# A minibinder interface with a Deinococcus SRPBCC protein

The target was an SRPBCC domain-containing protein from Deinococcus.

Target sequence: MPRAARAEITLQAPLERVFELLVDFGAYGRWNPFVVDVTGATRAAEGVQMRFRLLWREGRYIHSDERVTRVQPPANGAALVAWRYDSPLAHWGLLRSERVQTLRRLPNGHTAYTTEEVFHGPAAAFVPVHWVQAGFEAQARAMKDDLSSS

Starting binder sequence: VDDDADALSDDDFEDDIERARSQLLRMRASLLFDDNDDDREALEAMLDFLNDVLDLFDDDDYFDDEDRRRRRRLAARALRRILRILLRRVRQ

Computed backbone of the complex, before any changes:
């Protein structure tokens, strides 16, 4: 079985609002319970490098160096924001992963959100995928709560 | 009924990590990298990674309780594979 984390949720907001929430790294600290801080960048753009502070579980934070790989703004009912793990471990092929977040407009004007990351390489054995899975689910719920309260 | 070597090595996971860390420190100390910042960066990143693993190791939930022994064996195997990759590159 591949080591992977995935979450899905329907968001009661237009595609454009969800996309702006995802690309605004500067605001993550106010709403995101998983990616609790972003340094090195304030907005997602292809090729941008940043460091995430991740809450893996209560009391366990980790920093992760990442690079934005794809930003596809809303077009034809779809949008995408993706980033990959980008450290010397990745450069040597020891750990490779990319988190892909996809948005699709639903017939009722709401948004289907999916986030997924698959971990490859020998160092993937050390990734606590169950903590990442819980983090993806917590982020998805927080997005729903944030977008519903406005 | 004989216990095989895999069962015994599973009990020594922390020792395996410490031995791997010591080997990387010796590689760093013994290497003559003439202006090879990439290899030095990778060794430092791997040392940082092993320190993080040692810090996380004492968390009972880090390896799922149901699969803890299997996960430790897989991690030990992965660690040995990582060391072989690093040794090959350093010898180059």
């Amino acid at each position: 079985m591949p080591r992977a984390a995935r979450a899905e949720i329907t968001l009661q907001a237009p595609l454009e609002r969800v996309f702006e929430l995802l690309v605004d790294f500067g605001a993550y600290g106010r709403w995101n319970p998983f990616v609790v801080d972003v340094t090195g960048a304030t907005r997602a753009a292809e090729g941008v490098q940043m460091r995430f502070r991740l809450l893996w579980r209560e009391g366990r934070y980790i920093h992760s160096d990442e690079r934005v790989t794809r930003v596809q703004p809303p077009a034809n009912g779809a949008a995408l924001v993706a980033w990959r793990y980008d450290s010397p471990l990745a450069h040597w092929g020891l750990l490779r992963s990319e988190r892909v977040q996809t948005l699709r407009r639903l017939p009722n004007g709401h948004t289907a959100y999916t986030t997924e990351e698959v971990f490859h390489g020998p160092a993937a054995a050390f990734v606590p995928v169950h903590w990442v899975q819980a983090g993806f689910e917590a982020q998805a719920r927080a997005m729903k709560d944030d977008l519903s309260s406005s | 009924v004989d216990d095989d070597a895999d069962a015994l090595s599973d009990d020594d996971f922390e020792d395996d990590i410490e031995r791997a860390r010591s080997q990387l420190l010796r590689m760093r100390a013994s290497l003559l990298f003439d202006d090879n910042d990439d290899d030095r960066e990778a060794l430092e990143a791997m040392l940082d990674f092993l320190n993080d693993v040692l810090d996380l190791f004492d968390d009972d939930d880090y390896f799922d309780d149901e699969d803890r022994r299997r996960r430790r064996r897989l991690a030990a195997r992965a660690l040995r594979r990582i060391l072989r990759i690093l040794l090959r590159r350093v010898r180059q």

All structures and binding changes described here were computational predictions, not measurements.

## The binder loop and its flanking helices

Trial 1 introduced Y62N into the binder loop between helices 2 and 3, and was predicted to impair binding severely. Y62 had rested against target P128 and W131 while hydrogen bonding to the backbone of target F126. With asparagine, the binder could not be placed reliably. The short amide probably could neither cover those rings nor reach the same backbone partner.

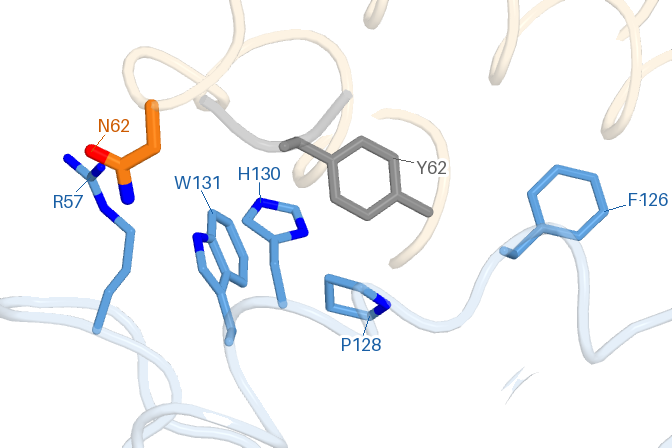
Y62N laid onto the earlier pose near target F126, P128 and W131, with the old side chain gray, the new one orange and target residues blue. Each close-up shows one of several predicted models, with close polar atoms joined by dashes; only those that persist from model to model count as bonds in the text.

In trial 2, L56M in binder helix 2 gave a predicted gain. Leucine had touched target W56, R60 and W131, and methionine kept both tryptophans. Elsewhere, binder I17 reached target F126 and binder A45 reached target L89. A flexible, unbranched chain with a polarizable sulfur may have fitted the two indole rings better than leucine did. L56M was carried forward in the running best.

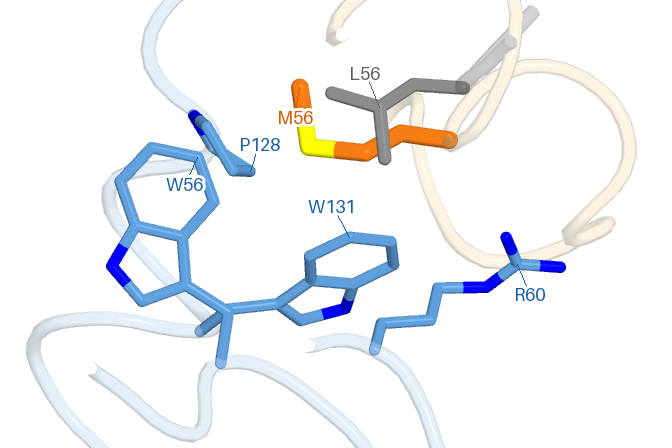
L56M with target W56, R60, P128 and W131.

Trial 3, L79F in helix 3, scored far below the running best. L79 had lain against target F126, and the variant had no dependable pose. Although two phenyl rings can pair favorably, this position probably lacked room for a second one.

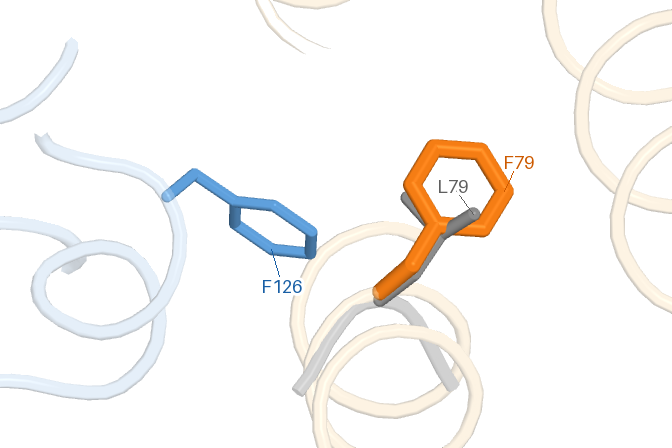
L79F beside target F126.

Trial 4 placed A42R in helix 2, and predicted binding became much weaker. The alanine methyl group had sat against target W92, whereas the arginine variant's placement was uncertain. A long, charged side chain plausibly prevented the helix from approaching the tryptophan so closely.

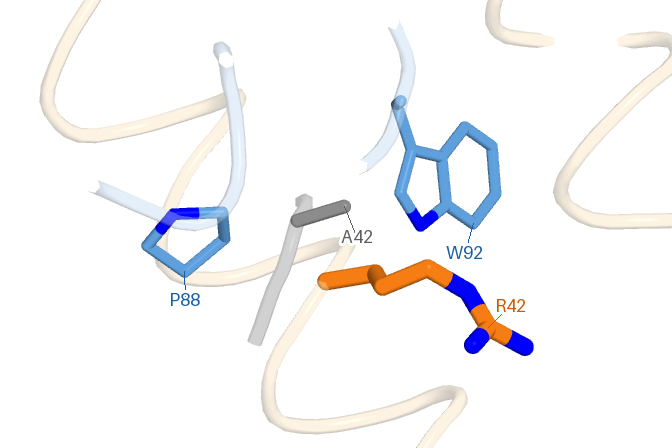
A42R laid onto the earlier pose, with target P88 and W92.

Trial 5 made D58E at the end of helix 2 and was predicted to improve binding. Both acids only grazed target R60, and binder I17 lost its contact with target F126. Glutamate carries the same charge on a longer arm, but the contacts did not explain the gain. D58E joined L56M in the running best.

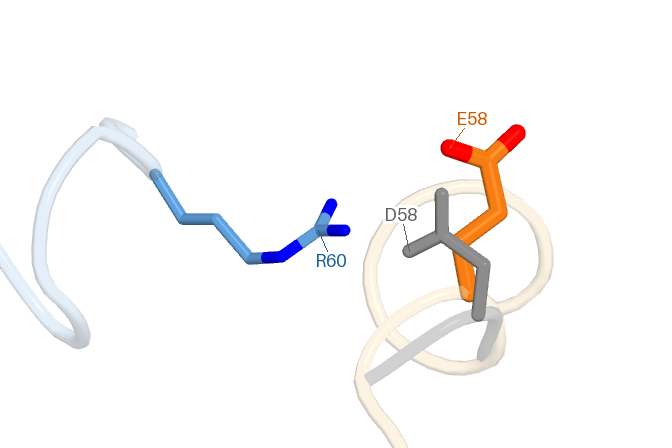
D58E near target R60.

## The hydrophobic surface from target W92 to F126

Trial 6 combined A78M and R89S in helix 3 and produced a large predicted loss. A78 had touched target P122, and R89 had lain against target W92. No reliable complex emerged for the variant. Methionine might have crowded the proline, or serine might have left the tryptophan uncovered, but the two effects could not be separated.

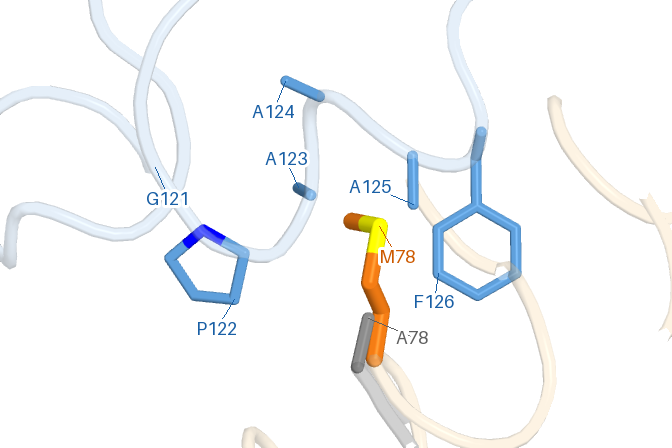
A78M laid onto the earlier pose, with target residues G121 through F126.

In trial 7, F49Y in helix 2 scored below the running best. Phenylalanine had spanned target L89, A123 and F126, and tyrosine retained only L89. Other contacts shifted too: target W92, for example, gained binder L43 and M46 but lost binder D39. The added hydroxyl, which is costly to bury without a partner, probably suited this nonpolar site poorly.

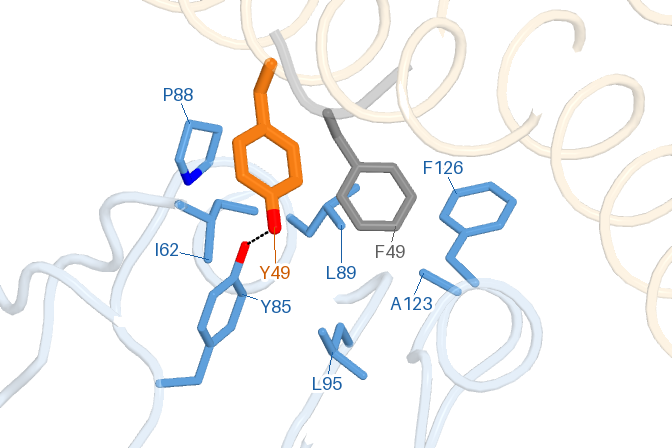
F49Y among target residues including L89, A123 and F126.

Trial 8, A45L in helix 2, was predicted to destabilize the complex greatly. Alanine had fitted against target P88 and L89, and with leucine the binder found no convincing position. As at binder position 42, one turn away, the helix seemed to pass too close to the target for a much longer side chain.

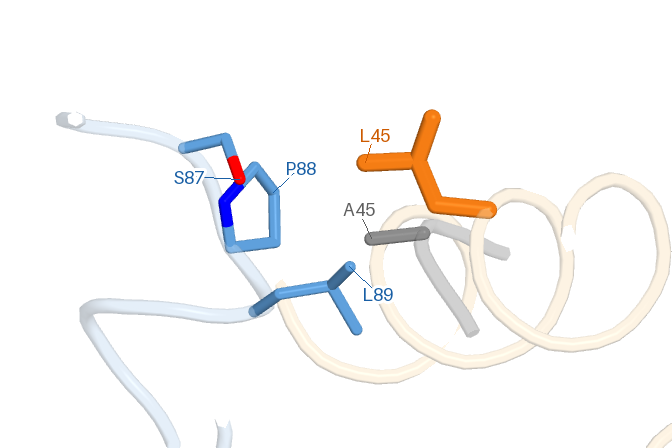
A45L with target S87, P88 and L89.

Trial 9 paired D55K in helix 2 with R89Y in helix 3, and predicted binding was far weaker. D55 had formed a salt bridge and a backbone hydrogen bond with target R60, while R89 had contacted target W92. The variant's pose was unreliable. Lysine could have repelled the target arginine, and a rigid tyrosine could have fitted poorly beside the tryptophan, so neither mutation could be blamed alone.

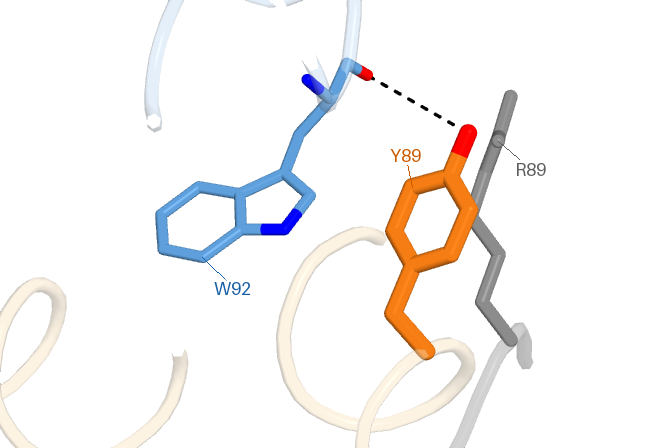
R89Y beside target W92.

Trial 10 brought together M46I in helix 2 and A75I in helix 3, and was predicted to stabilize the complex. M46 had touched only target L89, whereas I46 also met P88, W92 and L94. I75 kept alanine's partner, target F126, while offering more nonpolar surface. Binder A42, L43 and L50 gained contacts with target P88, W92 and F126, respectively, although binder F13, A45 and F49 gave up some packing.

The branched isoleucines probably filled the space over this hydrophobic surface more snugly, though their separate contributions remained unknown. Both entered the running best.

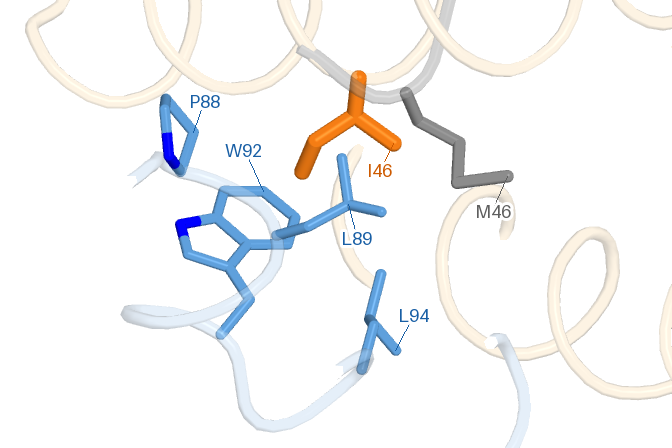
M46I with target P88, L89, W92 and L94.

Trial 11, D39I near the start of helix 2, was predicted to impair binding sharply. Isoleucine still touched target W92, as aspartate had. However, binder A42 and I46 lost target P88, and binder L43 lost target W92. New contacts farther away, including a salt bridge from binder D55 to target R60, evidently did not compensate. Aspartate often suits the first turn of a helix, so replacing it may have disturbed how this end was seated.

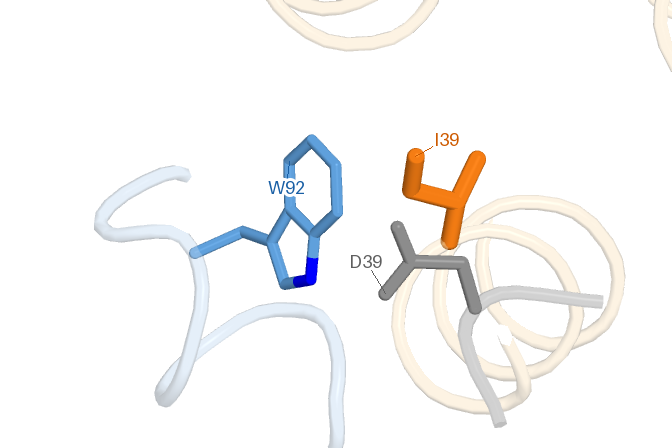
D39I beside target W92.

## Around the target segment from P122 to V127

Trial 12 combined A45V in helix 2 with R81I in helix 3 and left predicted binding about the same. Valine preserved the contact with target P88, while I81 only brushed target P122, against which arginine had rested. Binder I82 gained target L94. Position 45 thus appeared to accept compact valine, although leucine had been tried in a different background and the comparison was imperfect. Neither mutation was kept.

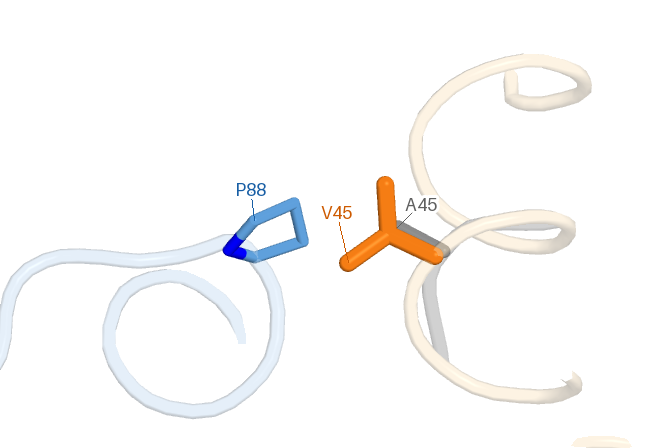
A45V beside target P88.

In trial 13, L43A in helix 2 and R71F in helix 3 together scored far below the running best. Position 43 still touched target W92 as alanine. R71 had hydrogen bonded to the backbone of target A125, despite lying near the like charge of target R3, whereas F71 made no lasting contact. Binder D59 and D61 also lost their packing against target W131, and D61 its backbone hydrogen bond to target H130. Losing arginine's hydrogen bond may have outweighed any relief from repulsion, but the smaller side chain at position 43 could also have contributed.

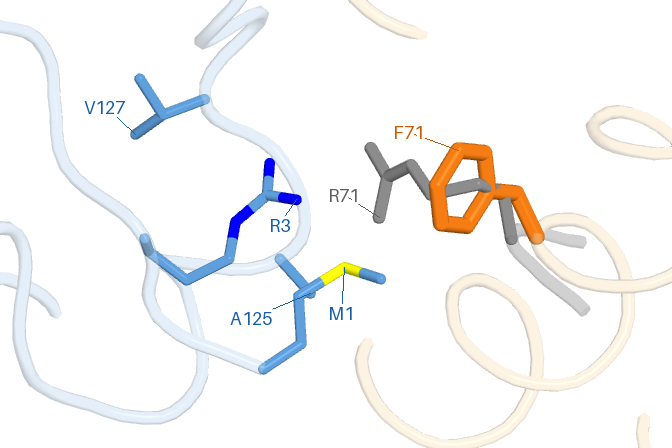
R71F with target M1, R3, A125 and V127.

Trial 14 made R81I alone, with essentially no predicted change. The contact between R81 and target P122 disappeared, and isoleucine found no steady partner. That contact therefore seemed to contribute little. The running best retained arginine.

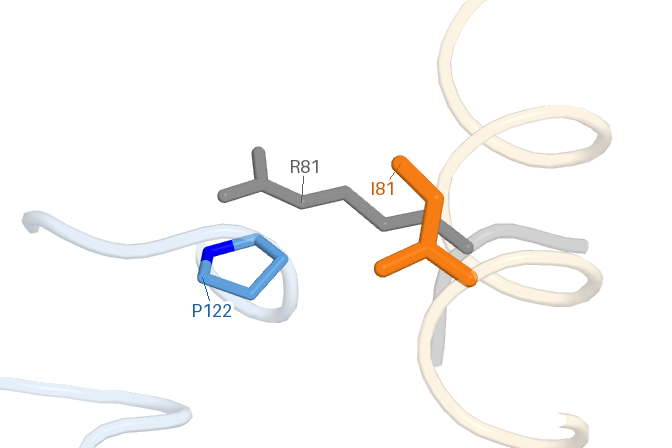
R81I near target P122.

Trial 15, I82F in helix 3, scored about level with the running best. Phenylalanine kept target P122, A123 and F126 and added L94. Binder F49, M56 and I85 also gained contacts, while binder L50 lost target F126. The site apparently had room for a ring, but the wider contact brought no clear predicted benefit, and I82 stayed.

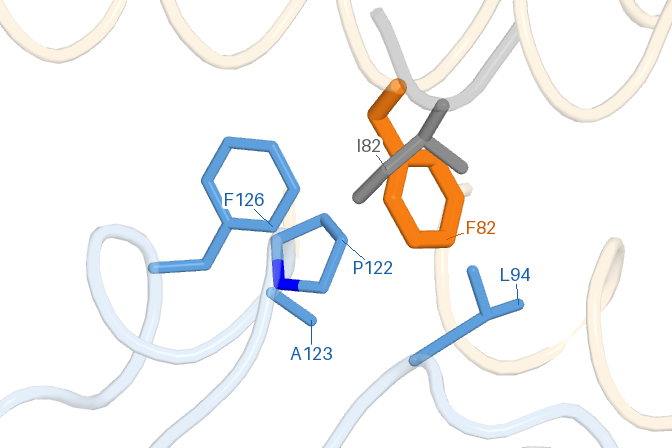
I82F with target L94, P122, A123 and F126.

## Binder helix 2 and the loop beside target R60

Trial 16 introduced D59N into the binder loop and caused a large predicted loss. Aspartate had formed a salt bridge with target R60 and rested against target W131, but asparagine held neither. Nearby, binder D61 lost its packing with target W131 and its backbone hydrogen bond to target H130. Because the two side chains are nearly the same size, the negative charge was probably what helped to position this loop.

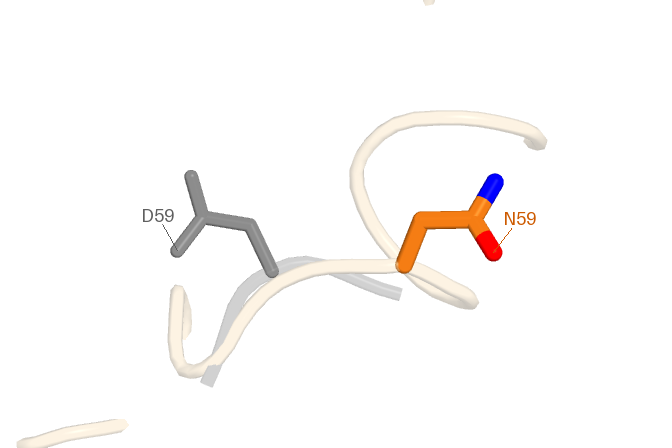
D59N with the old binder laid onto the new pose and no target residue close enough to be drawn.

With L50R in helix 2, trial 17 made predicted binding much weaker. L50 had been among the nonpolar side chains surrounding target F126, and the variant could not be positioned with confidence. Arginine probably brought both excess length and a poorly solvated charge into that cluster.

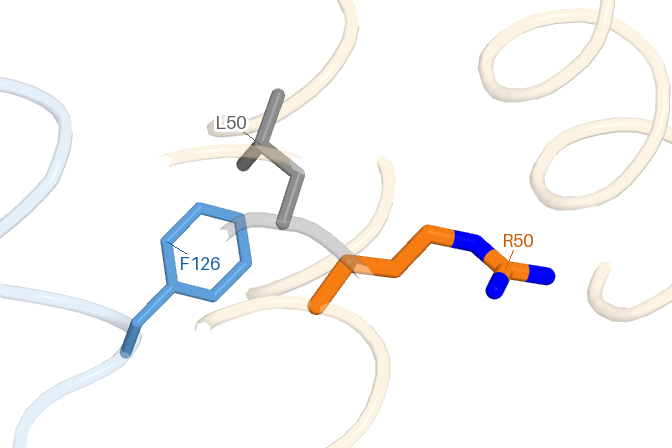
L50R beside target F126.

Trial 18, D55W in helix 2, was predicted to destabilize the complex severely. Aspartate had made only glancing contact with target R60. Tryptophan spread over target R60, Y61 and I62, with a backbone hydrogen bond to R60, and binder R71 gained a hydrogen bond to the backbone of target V127. These additions did not explain the loss. Binder D61 did lose its packing against target W131, and removing an acid near the target's arginines may also have mattered.

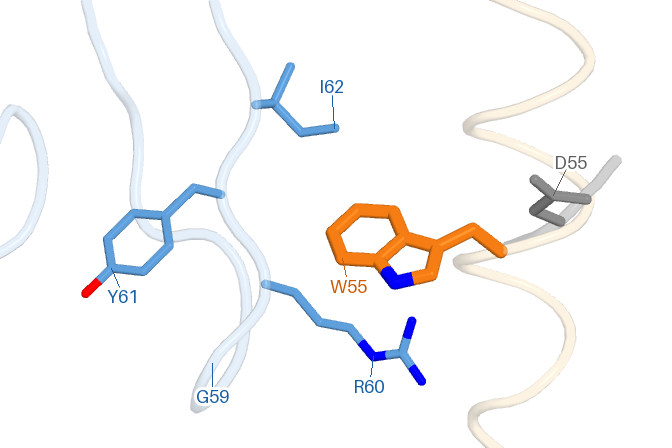
D55W with target G59, R60, Y61 and I62.

## The interface as a whole

The overall best design came from trial 10 and carried M46I, L56M, D58E and A75I. It scored far above the starting binder, and its interface was predicted with confidence.

Final binder sequence: VDDDADALSDDDFEDDIERARSQLLRMRASLLFDDNDDDREALEAILDFLNDVLDMFEDDDYFDDEDRRRRRRLIARALRRILRILLRRVRQ

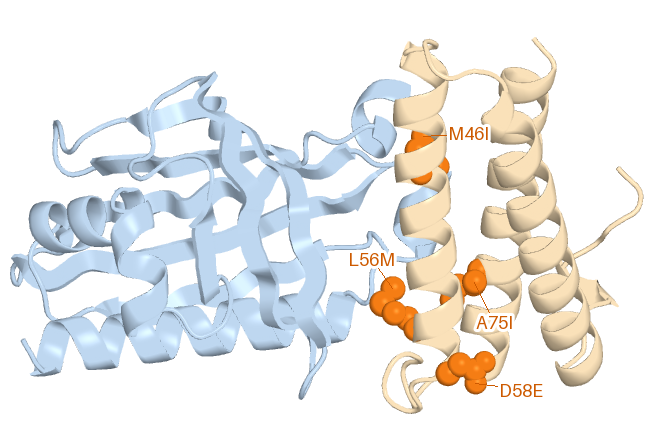
The whole final complex, with the target pale blue, the binder pale orange and side chains that differ from the start shown as orange spheres.

The predictions favored a closely fitted nonpolar face on binder helices 2 and 3. Binder I46 covered target P88, L89, W92 and L94, while binder F49, L50, V53, I75, A78, L79 and I82 surrounded target F126. The isoleucines at 46 and 75 were favored as a pair. Small residues suited positions 42 and 45, whereas position 82 accepted either isoleucine or phenylalanine. Changes to avoid on this face were arginine at 42 or 50, leucine at 45, a hydroxyl on F49 and phenylalanine at 79. At its edge, position 39 favored aspartate over isoleucine.

Around target W56, R57, R60 and W131, the predictions favored hydrophobic packing combined with negative charge. This meant flexible methionine at binder position 56, tyrosine at 62 for both packing and hydrogen bonding, and aspartate at 59 opposite target R60. Glutamate was preferred at 58 for unclear reasons, and binder D61, never mutated, paired with target R57. Neutralizing D59, shortening Y62 to asparagine or placing tryptophan at 55 each brought a large predicted loss. Binder L43, R71, A78 and R89 were changed only in unfavorable double mutants, so keeping them was the cautious choice. Across the interface, predicted binding appeared to depend more on the fit and charge of each side chain than on how many target residues it touched.